# Mutating a nanobody against a thioredoxin-like protein from Ignavibacteriota

The target is a thiol-disulfide isomerase/thioredoxin-like protein from Ignavibacteriota.

Target sequence: MENQSIISFDEFQKFVEANPSVCFYLSTPKCNVCKILKPKVVELIGTKFPQIRFVYVDLNEAKEIAGQLSVFAVPTILIYFDSKEVIRASRNISLEMLGEQIERYYQLMFE

Starting nanobody, numbered sequentially along the chain: QVQLVESGGGLVQPGGSLRLSCAASGRTLSIASLYLMAWFRQAPGQGLEAVATIIIDSGSTHYADSVKGRFTISRDNSKNTLYLQMNSLRAEDTAVYYCAWKENVDIDDAYWGQGTLVTVSS

Predicted structure:
């Protein structure tokens, strides 16, 4: 996993442009729900959608990203395909529904 | 306890302007110490759309593509009030507009208003 820290919105945009597909996990270290959900999302992406880059974003450090994307809730999962946000899920995230949504775009791009 | 109240909505013709205001009622909450402030809107049959956001630390703003160049988010710390200046209004801007204030990035709570209706019609 190459991405360690995306803090600025410029870094965010460059990363989106450099990668065909990305899953951004927007979180904070104190968010207990985020800590529980994160490993499940990592497993979902890694096992079913291995060509999607998974990126953790700590919104405590990345305030410009939160503002520029209007993220008012954590956890928030953003899925980008071909430099476009195609999925945004927050609050009570269903991994089953998320996986079904991702699969539609994933098949179009990679399969 | 903080409750947000929007005002300034109403009926306006296409091409017209409105200025929305959002202020806290009840408990004092300084907007200078917030994390984010934003305006959202919900058109009939649609989900919530983020319209404009201001990042309090830096003062940076972000706008939805559909409103960029026409709407301006601003704040007045002395009046503890958030504003949305809406110019060159179009029929598709018709929606209920909500303000949202987020105090802390670590808590999944934000303060929301009950909304103010903006109708753009000839």
């Amino acid at each position: 996993m190459e991405n360690q820290s995306i803090i600025s919105f410029d870094e965010f945009q460059k990363f989106v442009e450099a990668n065909p597909s990305v899953c951004f996990y927007l979180s904070t270290p104190k968010c207990n729900v985020c800590k529980i959900l994160k490993p499940k999302v990592v497993e979902l992406i890694g096992t079913k959608f291995p060509q999607i880059r998974f990126v953790y974003v700590d919104l405590n450090e990345a305030k410009e990203i939160a503002g520029q994307l209007s993220v008012f809730a954590v956890p928030t999962i953003l899925i980008y395909f071909d430099s476009k946000e195609v999925i945004r899920a927050s609050r009570n995230i269903s991994l089953e529904m998320l996986g079904e949504q991702i699969e539609r775009y994933y098949q179009l791009m990679f399969e | 306890q903080v409750q947000l109240v929007e005002s300034g909505g109403g009926l306006v013709q296409p091409g017209g302007s409105l200025r929305l205001s959002c202020a806290a009622s009840g408990r004092t909450l300084s907007i200078a110490s917030l994390y984010l402030m934003a305006w959202f809107r919900q058109a009939p049959g649609q989900g919530l759309e983020a319209v404009a956001t201001i990042i309090i630390d830096s003062g940076s703003t972000h706008y939805a593509d559909s409103v960029k160049g026409r709407f301006t988010i601003s704040r007045d710390n002395s009046k503890n009030t958030l504003y949305l200046q809406m110019n060159s209004l179009r029929a598709e801007d018709t929606a209920v507009y909500y303000c949202a204030w987020k105090e802390n990035v670590d808590i999944d709570d934000a303060y929301w208003g009950q909304g103010t209706l903006v109708t753009v019609s000839s």

Every structure and effect on binding here comes from a computer model's assessment of the interface, not from a measurement.

## Mutant 1: S58Y

Ser58, in the nanobody's CDR2, hydrogen bonds to target Glu64. With tyrosine in its place, predicted binding is weaker, and the starting sequence remains the working design. The model cannot place this mutant reliably, so its contacts are unknown. Both side chains carry a hydroxyl, but tyrosine holds it much farther from the backbone, probably too far out to meet the same carboxylate.

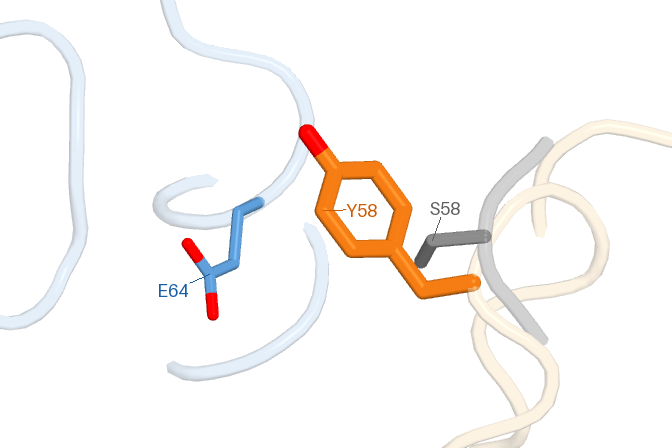
S58Y beside target Glu64, with the old side chain in gray, the new one in orange and the target residue in blue. In every panel, a dashed line is a polar contact in that particular model; the discussion ignores those that don't recur across predictions.

## Mutant 2: I107A

Ile107 sits in CDR3 and makes no consistent contact with the target. Shortening it to alanine gives a far better predicted binder, which becomes the working design.

Ala107 only grazes target Val74, but contacts change elsewhere. Binder Thr53 now rests against target Phe72, and binder Val105 against target Lys63. Binder Tyr35 moves its hydrogen bond from the target backbone at Leu59 to that at Lys63 and leaves target Ala66, while binder Asp57 loses its salt bridge to Lys63. These trades do not clearly explain so large a gain; perhaps the smaller residue lets CDR3 settle more comfortably.

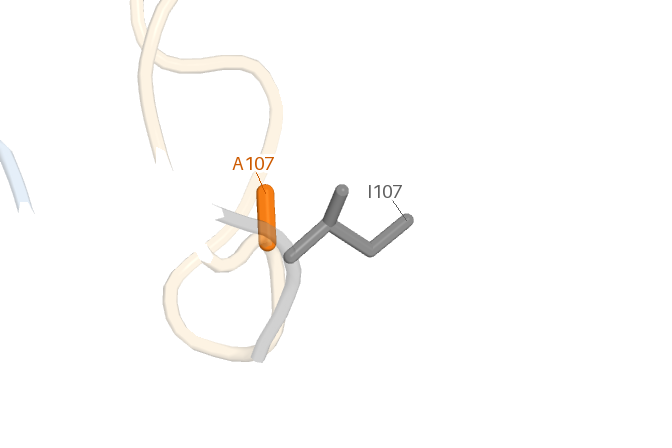
I107A in CDR3, with no target residue near enough to be drawn.

## Mutant 3: D106K

In the working design, CDR3 Asp106 forms a salt bridge with target Lys30 and a hydrogen bond with target Asn60. Reversing its charge is strongly disfavored by the calculation, so the aspartate stays. No dependable binding geometry emerges. The likely trouble is that an attractive pair becomes two neighboring positive charges.

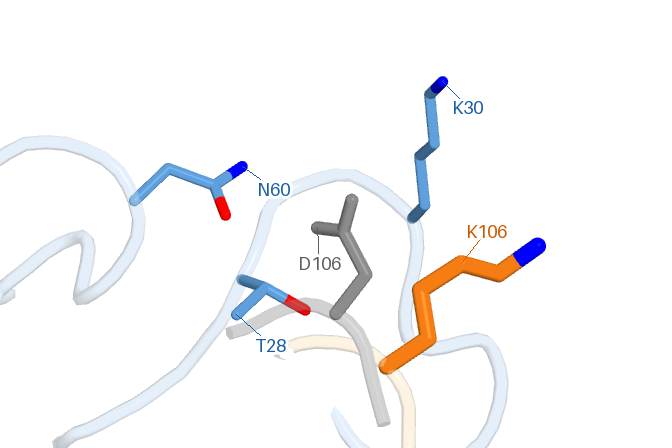
D106K with target Thr28, Lys30 and Asn60.

## Mutant 4: K102D+A107L

Both mutations are in CDR3, where Lys102 lies against target Phe72 and hydrogen bonds to its backbone, and Ala107 brushes target Val74. The pair is expected to reduce affinity sharply and is dropped. The modelled complex is too uncertain to read. Aspartate lacks both lysine's long aliphatic stem and its hydrogen bond donor, while leucine returns bulk to position 107, so either could be responsible.

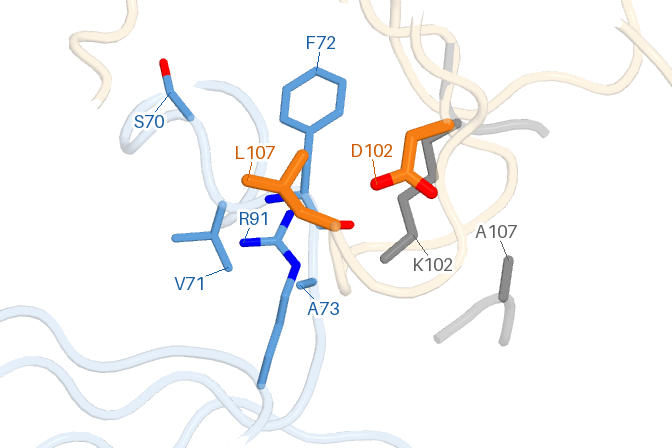
K102D+A107L overlaid on the working design's pose, with target Ser70, Val71, Phe72, Ala73 and Arg91.

## Mutant 5: T53S

Thr53 of CDR2 hydrogen bonds to target Ser70 and fits against target Gly67 and Phe72. The serine version is a much poorer predicted binder, and threonine is retained. Although the hydroxyl survives, the model finds no convincing way to dock the mutant. That suggests threonine's methyl group matters, either by filling space at the interface or by keeping the hydroxyl properly aimed.

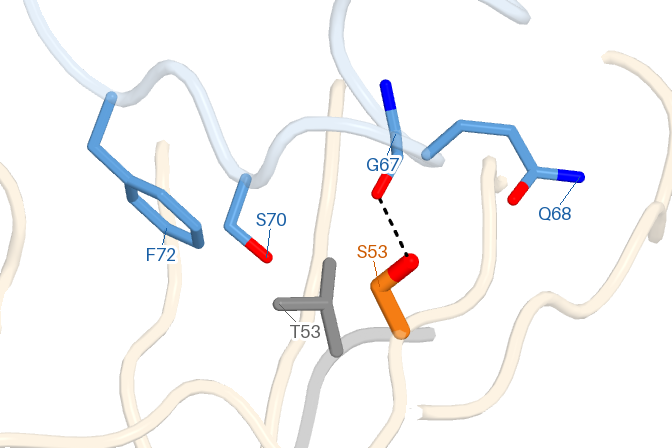
T53S among target Gly67, Gln68, Ser70 and Phe72.

## Mutant 6: H62Y

His62, also in CDR2, leans on target Gln68 and hydrogen bonds to its backbone. Predicted binding is far weaker with tyrosine, leaving the working design unchanged. The mutant's placement is unreliable, but a plausible reading is that the larger ring cannot offer a donor where histidine's ring nitrogen does.

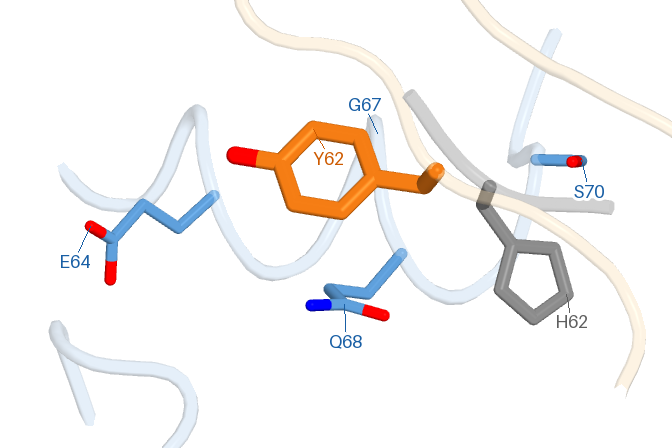
H62Y near target Glu64, Gly67, Gln68 and Ser70.

## Mutant 7: Y35V+A38I

In CDR1, Tyr35 lies along target Lys63 and bonds to its backbone, while Ala38 touches target Phe72. The calculation heavily disfavors this double mutant, and neither mutation is kept. There is no trustworthy structure to help separate the effects. Valine lacks tyrosine's reach and hydroxyl, and isoleucine may take up room that the target's phenyl ring needs.

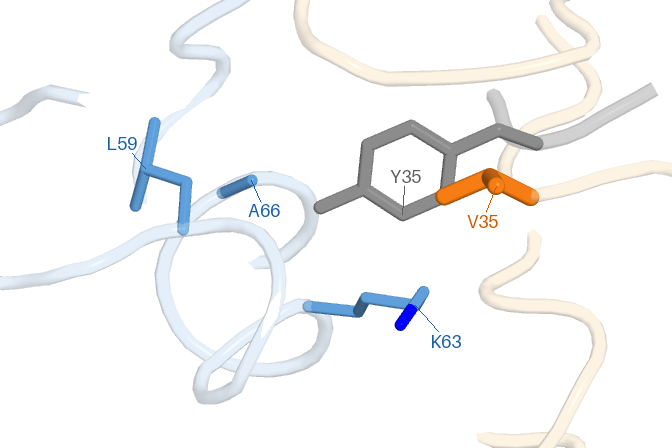
Y35V with target Leu59, Lys63 and Ala66.

## Mutant 8: D109M

Asp109 in CDR3 makes a salt bridge with target Arg91. Methionine here is expected to reduce affinity greatly, so Asp109 stays. The prediction does not settle on a clear binding mode. A neutral, greasy side chain cannot replace the charge pairing with arginine, which probably accounts for the loss.

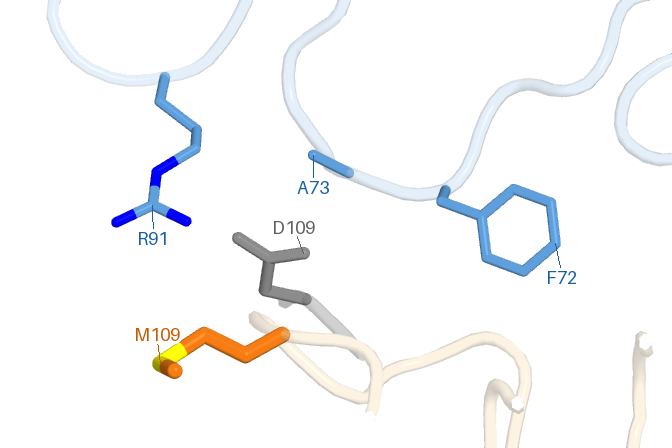
D109M with target Phe72, Ala73 and Arg91.

## Mutant 9: I55K+D106Q

CDR2 Ile55 covers Glu64 and Gly67 on a target helix, and CDR3 Asp106 engages target Lys30 and Asn60. Changing both produces a far poorer predicted binder, which is set aside. Its contacts cannot be assigned with confidence. Lysine could in principle pair with target Glu64, but it may fit the helix less snugly than isoleucine, and glutamine gives up the charge that complements target Lys30.

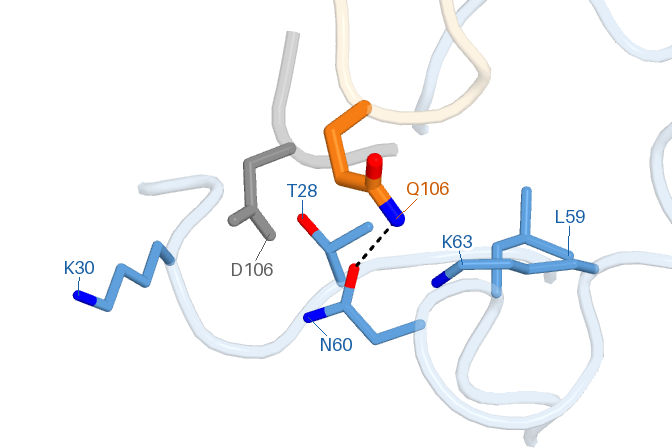
D106Q with target Thr28, Lys30, Leu59, Asn60 and Lys63.

## Mutant 10: M37F+T53Y

Met37 in CDR1 has only glancing contact with target Phe72, whereas CDR2 Thr53 sits among target Gly67, Ser70 and Phe72. With aromatic rings at both positions, predicted binding is much weaker, and the working design stands. The model offers no credible arrangement of the complex. Tyrosine may well be too large for threonine's space, though phenylalanine at 37 could also disturb the nanobody's own packing.

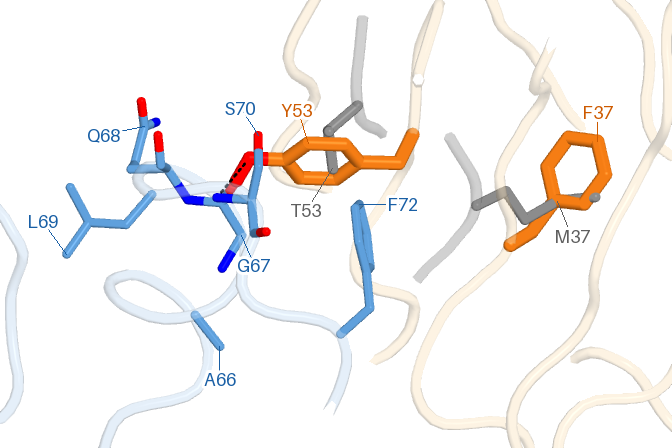
M37F+T53Y with target Ala66, Gly67, Gln68, Leu69, Ser70 and Phe72.

## Mutant 11: D108I

Asp108 in CDR3 meets target Val74 through a hydrogen bond between their backbones. Isoleucine is favored by the calculation and joins I107A in the working design. The backbone bond persists, and the new side chain reaches target Cys31. A hydrophobic residue presumably suits the neighborhood of a cysteine and a valine better than a carboxylate with no charged partner on the target.

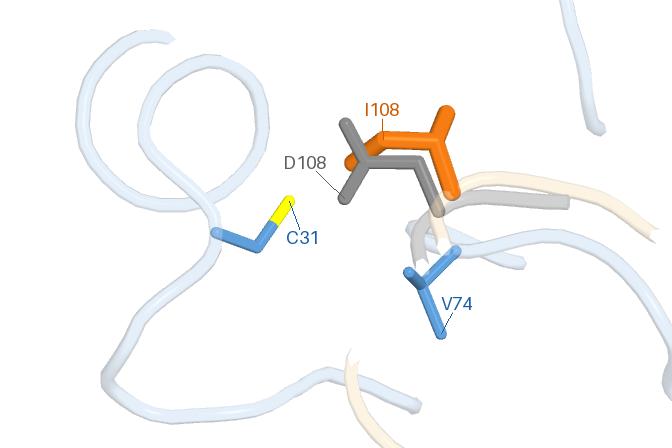
D108I beside target Cys31 and Val74.

## Mutant 12: H62Y in the Ile108 background

Binder His62 still contacts target Gln68 and bonds to its backbone in the updated working design. Tyrosine makes a poorer predicted binder here too, and is not adopted.

This time the contacts can be read: Tyr62 touches target Gly67 and Gln68 but makes no hydrogen bond. Binder Phe40 gains contact with target Ser70, and binder Asp57 regains its salt bridge to target Lys63. Meanwhile, Lys63 loses its hydrogen bond from binder Tyr35 and its contact with binder Val105, and binder Leu36 leaves target Gly67. Ring packing seems a poor substitute for histidine's polar contact.

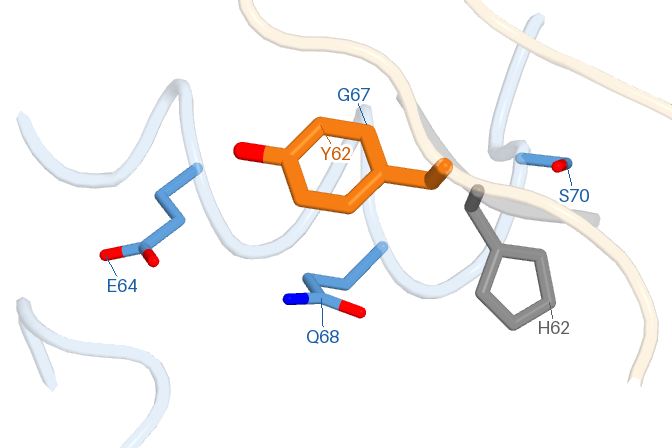
H62Y shown with target Glu64, Gly67, Gln68 and Ser70.

## Mutant 13: K102Y+V105I

Within CDR3, Lys102 holds target Phe72 by packing and by a hydrogen bond to its backbone, and Val105 nestles against target Leu59, Asn60 and Lys63. The combination is strongly disfavored by the calculation and is not carried forward.

The nanobody shifts on the target. Tyr102 still touches Phe72 but lacks the hydrogen bond, and Ile105 contacts target Leu59, Phe72 and Val74. Binder Tyr35 redirects its hydrogen bond to target Leu59, binder Ala50 meets Phe72, and binder Leu36 and Thr53 both lose target Gly67. Added bulk at either position may be pushing the interface out of register.

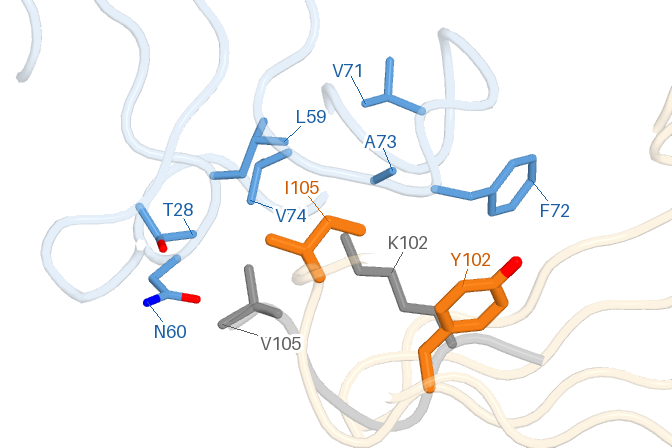
K102Y+V105I with target Thr28, Leu59, Asn60, Val71, Phe72, Ala73 and Val74.

## Mutant 14: L36M+V105P

CDR1 Leu36 contacts target Gly67 and Phe72, while CDR3 Val105 sits against target Leu59, Asn60 and Lys63. Together these mutations are expected to enhance affinity, and both enter the working design.

Met36 keeps Phe72 and trades Gly67 for target Ala66. Pro105 has the same partners as valine, and binder Ile108 loses touch with target Cys31. The contacts alone do not explain the gain. Proline may stiffen the loop in a useful shape, or flexible methionine may fit better beside the phenyl ring, but neither is tested alone.

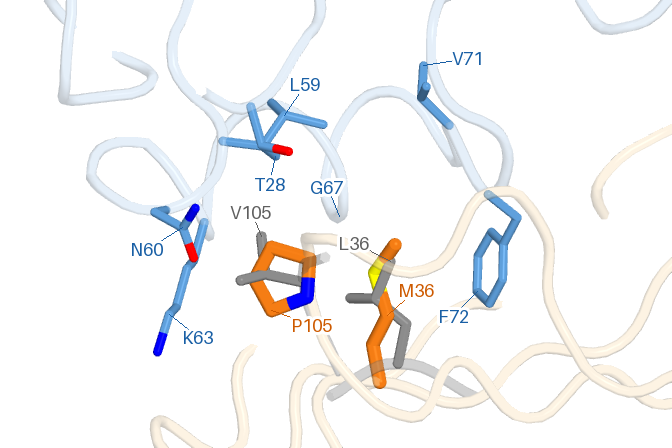
L36M+V105P with target Thr28, Leu59, Asn60, Lys63, Gly67, Val71 and Phe72.

## Mutant 15: D106Y+A110V

In CDR3, Asp106 now hydrogen bonds to target Thr28 and Asn60 and lies against target Lys30, while Ala110 just skims target Phe72. Predicted binding is far weaker for the double mutant, so both residues stay. No reliable complex is obtained. Losing the compact carboxylate is a likely cause, in line with the other replacements of Asp106, though A110V may contribute.

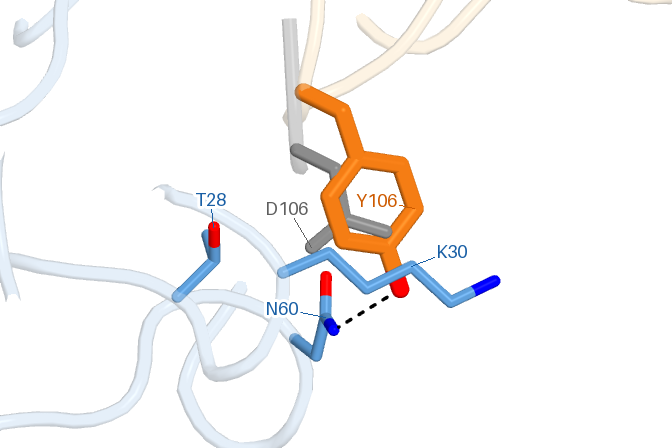
D106Y with target Thr28, Lys30 and Asn60.

## Mutant 16: A107I

This mutation puts the starting isoleucine back in CDR3, where Ala107 lightly touches target Val74. The result is a poorer predicted binder, and alanine is kept. Isoleucine makes the same marginal contact, so the interface offers no obvious explanation. Alanine is now preferred in two backgrounds, possibly because of its effect on loop shape.

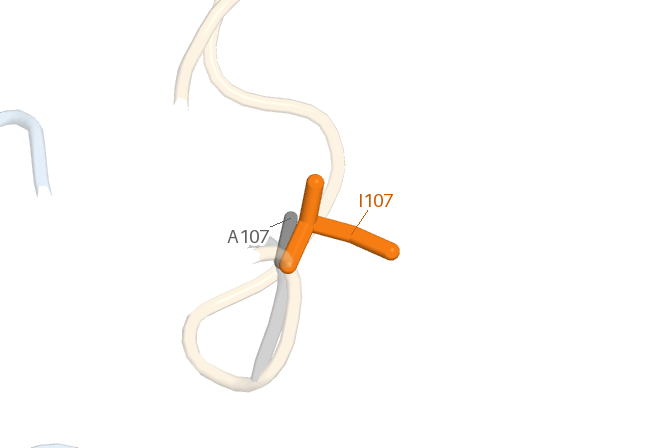
A107I, with no target residue close enough to appear.

## Mutant 17: I108W

Ile108 in CDR3 retains its main-chain hydrogen bond with target Val74. Tryptophan is expected to reduce affinity, so the working design keeps isoleucine.

Trp108 preserves that bond and reaches target Arg91. Binder Tyr35 switches its hydrogen bond to target Leu59 and picks up target Ala66, and binder Ile55 gains target Lys63. However, binder Ser58 and His62 lose their hydrogen bonds to target Glu64 and Gln68, respectively. The large ring appears to add packing at the expense of polar contacts in CDR2.

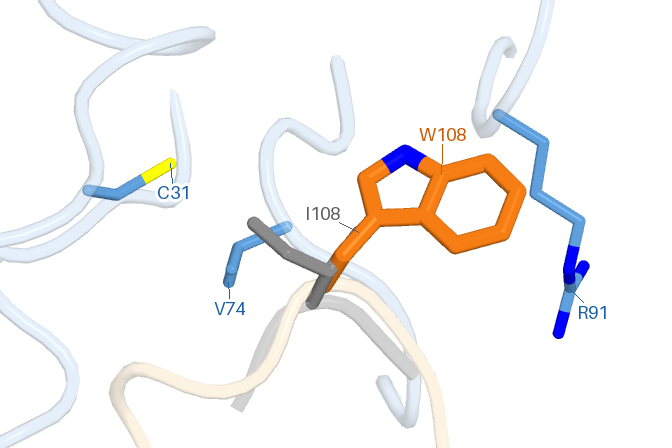
I108W with target Cys31, Val74 and Arg91.

## The resulting design and what this target wants

The best design overall is I107A+D108I+L36M+V105P, a far better predicted binder than the start, with a confidently modelled interface.

Final sequence: QVQLVESGGGLVQPGGSLRLSCAASGRTLSIASLYMMAWFRQAPGQGLEAVATIIIDSGSTHYADSVKGRFTISRDNSKNTLYLQMNSLRAEDTAVYYCAWKENPDAIDAYWGQGTLVTVSS

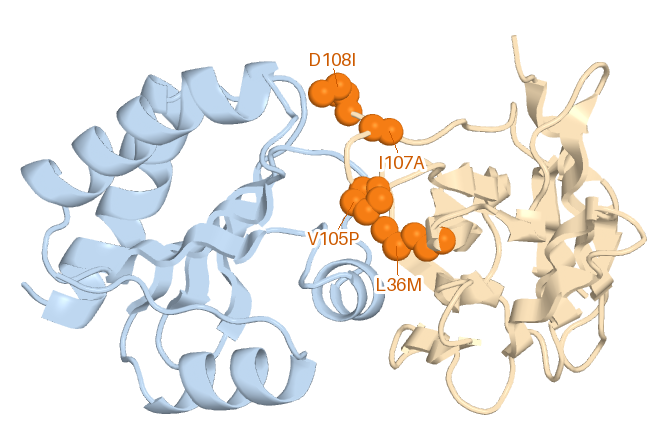
The whole final complex, with the target in pale blue, the binder in pale orange and side chains that differ from the start as orange spheres.

The predictions favor a binder that surrounds target Phe72, here with Met36, Ala38, Phe40, Thr53, Ala100 and Lys102. Position 53 suits threonine, which combines packing with a hydrogen bond to target Ser70; even serine is strongly disfavored. At 102, lysine supplies both a long stem and a donor for the target backbone.

Along the target helix from Lys63 to Gln68, the favored binder packs with Ile55 and hydrogen bonds through Tyr35, Ser58, Ser60, His62 and the backbone of Thr61. The calculation prefers the compact serine at 58 and histidine at 62 over tyrosine.

In CDR3, the predictions favor aspartate at 106, facing target Thr28, Lys30 and Asn60, and at 109, facing target Arg91. Between them, they prefer a small residue at 107 and a medium hydrophobic one at 108, whose backbone pairs with target Val74. Proline at 105 is favored together with methionine at 36. The changes to avoid, as computed, are removing either of those aspartates, enlarging 107, and introducing large rings that cost existing hydrogen bonds.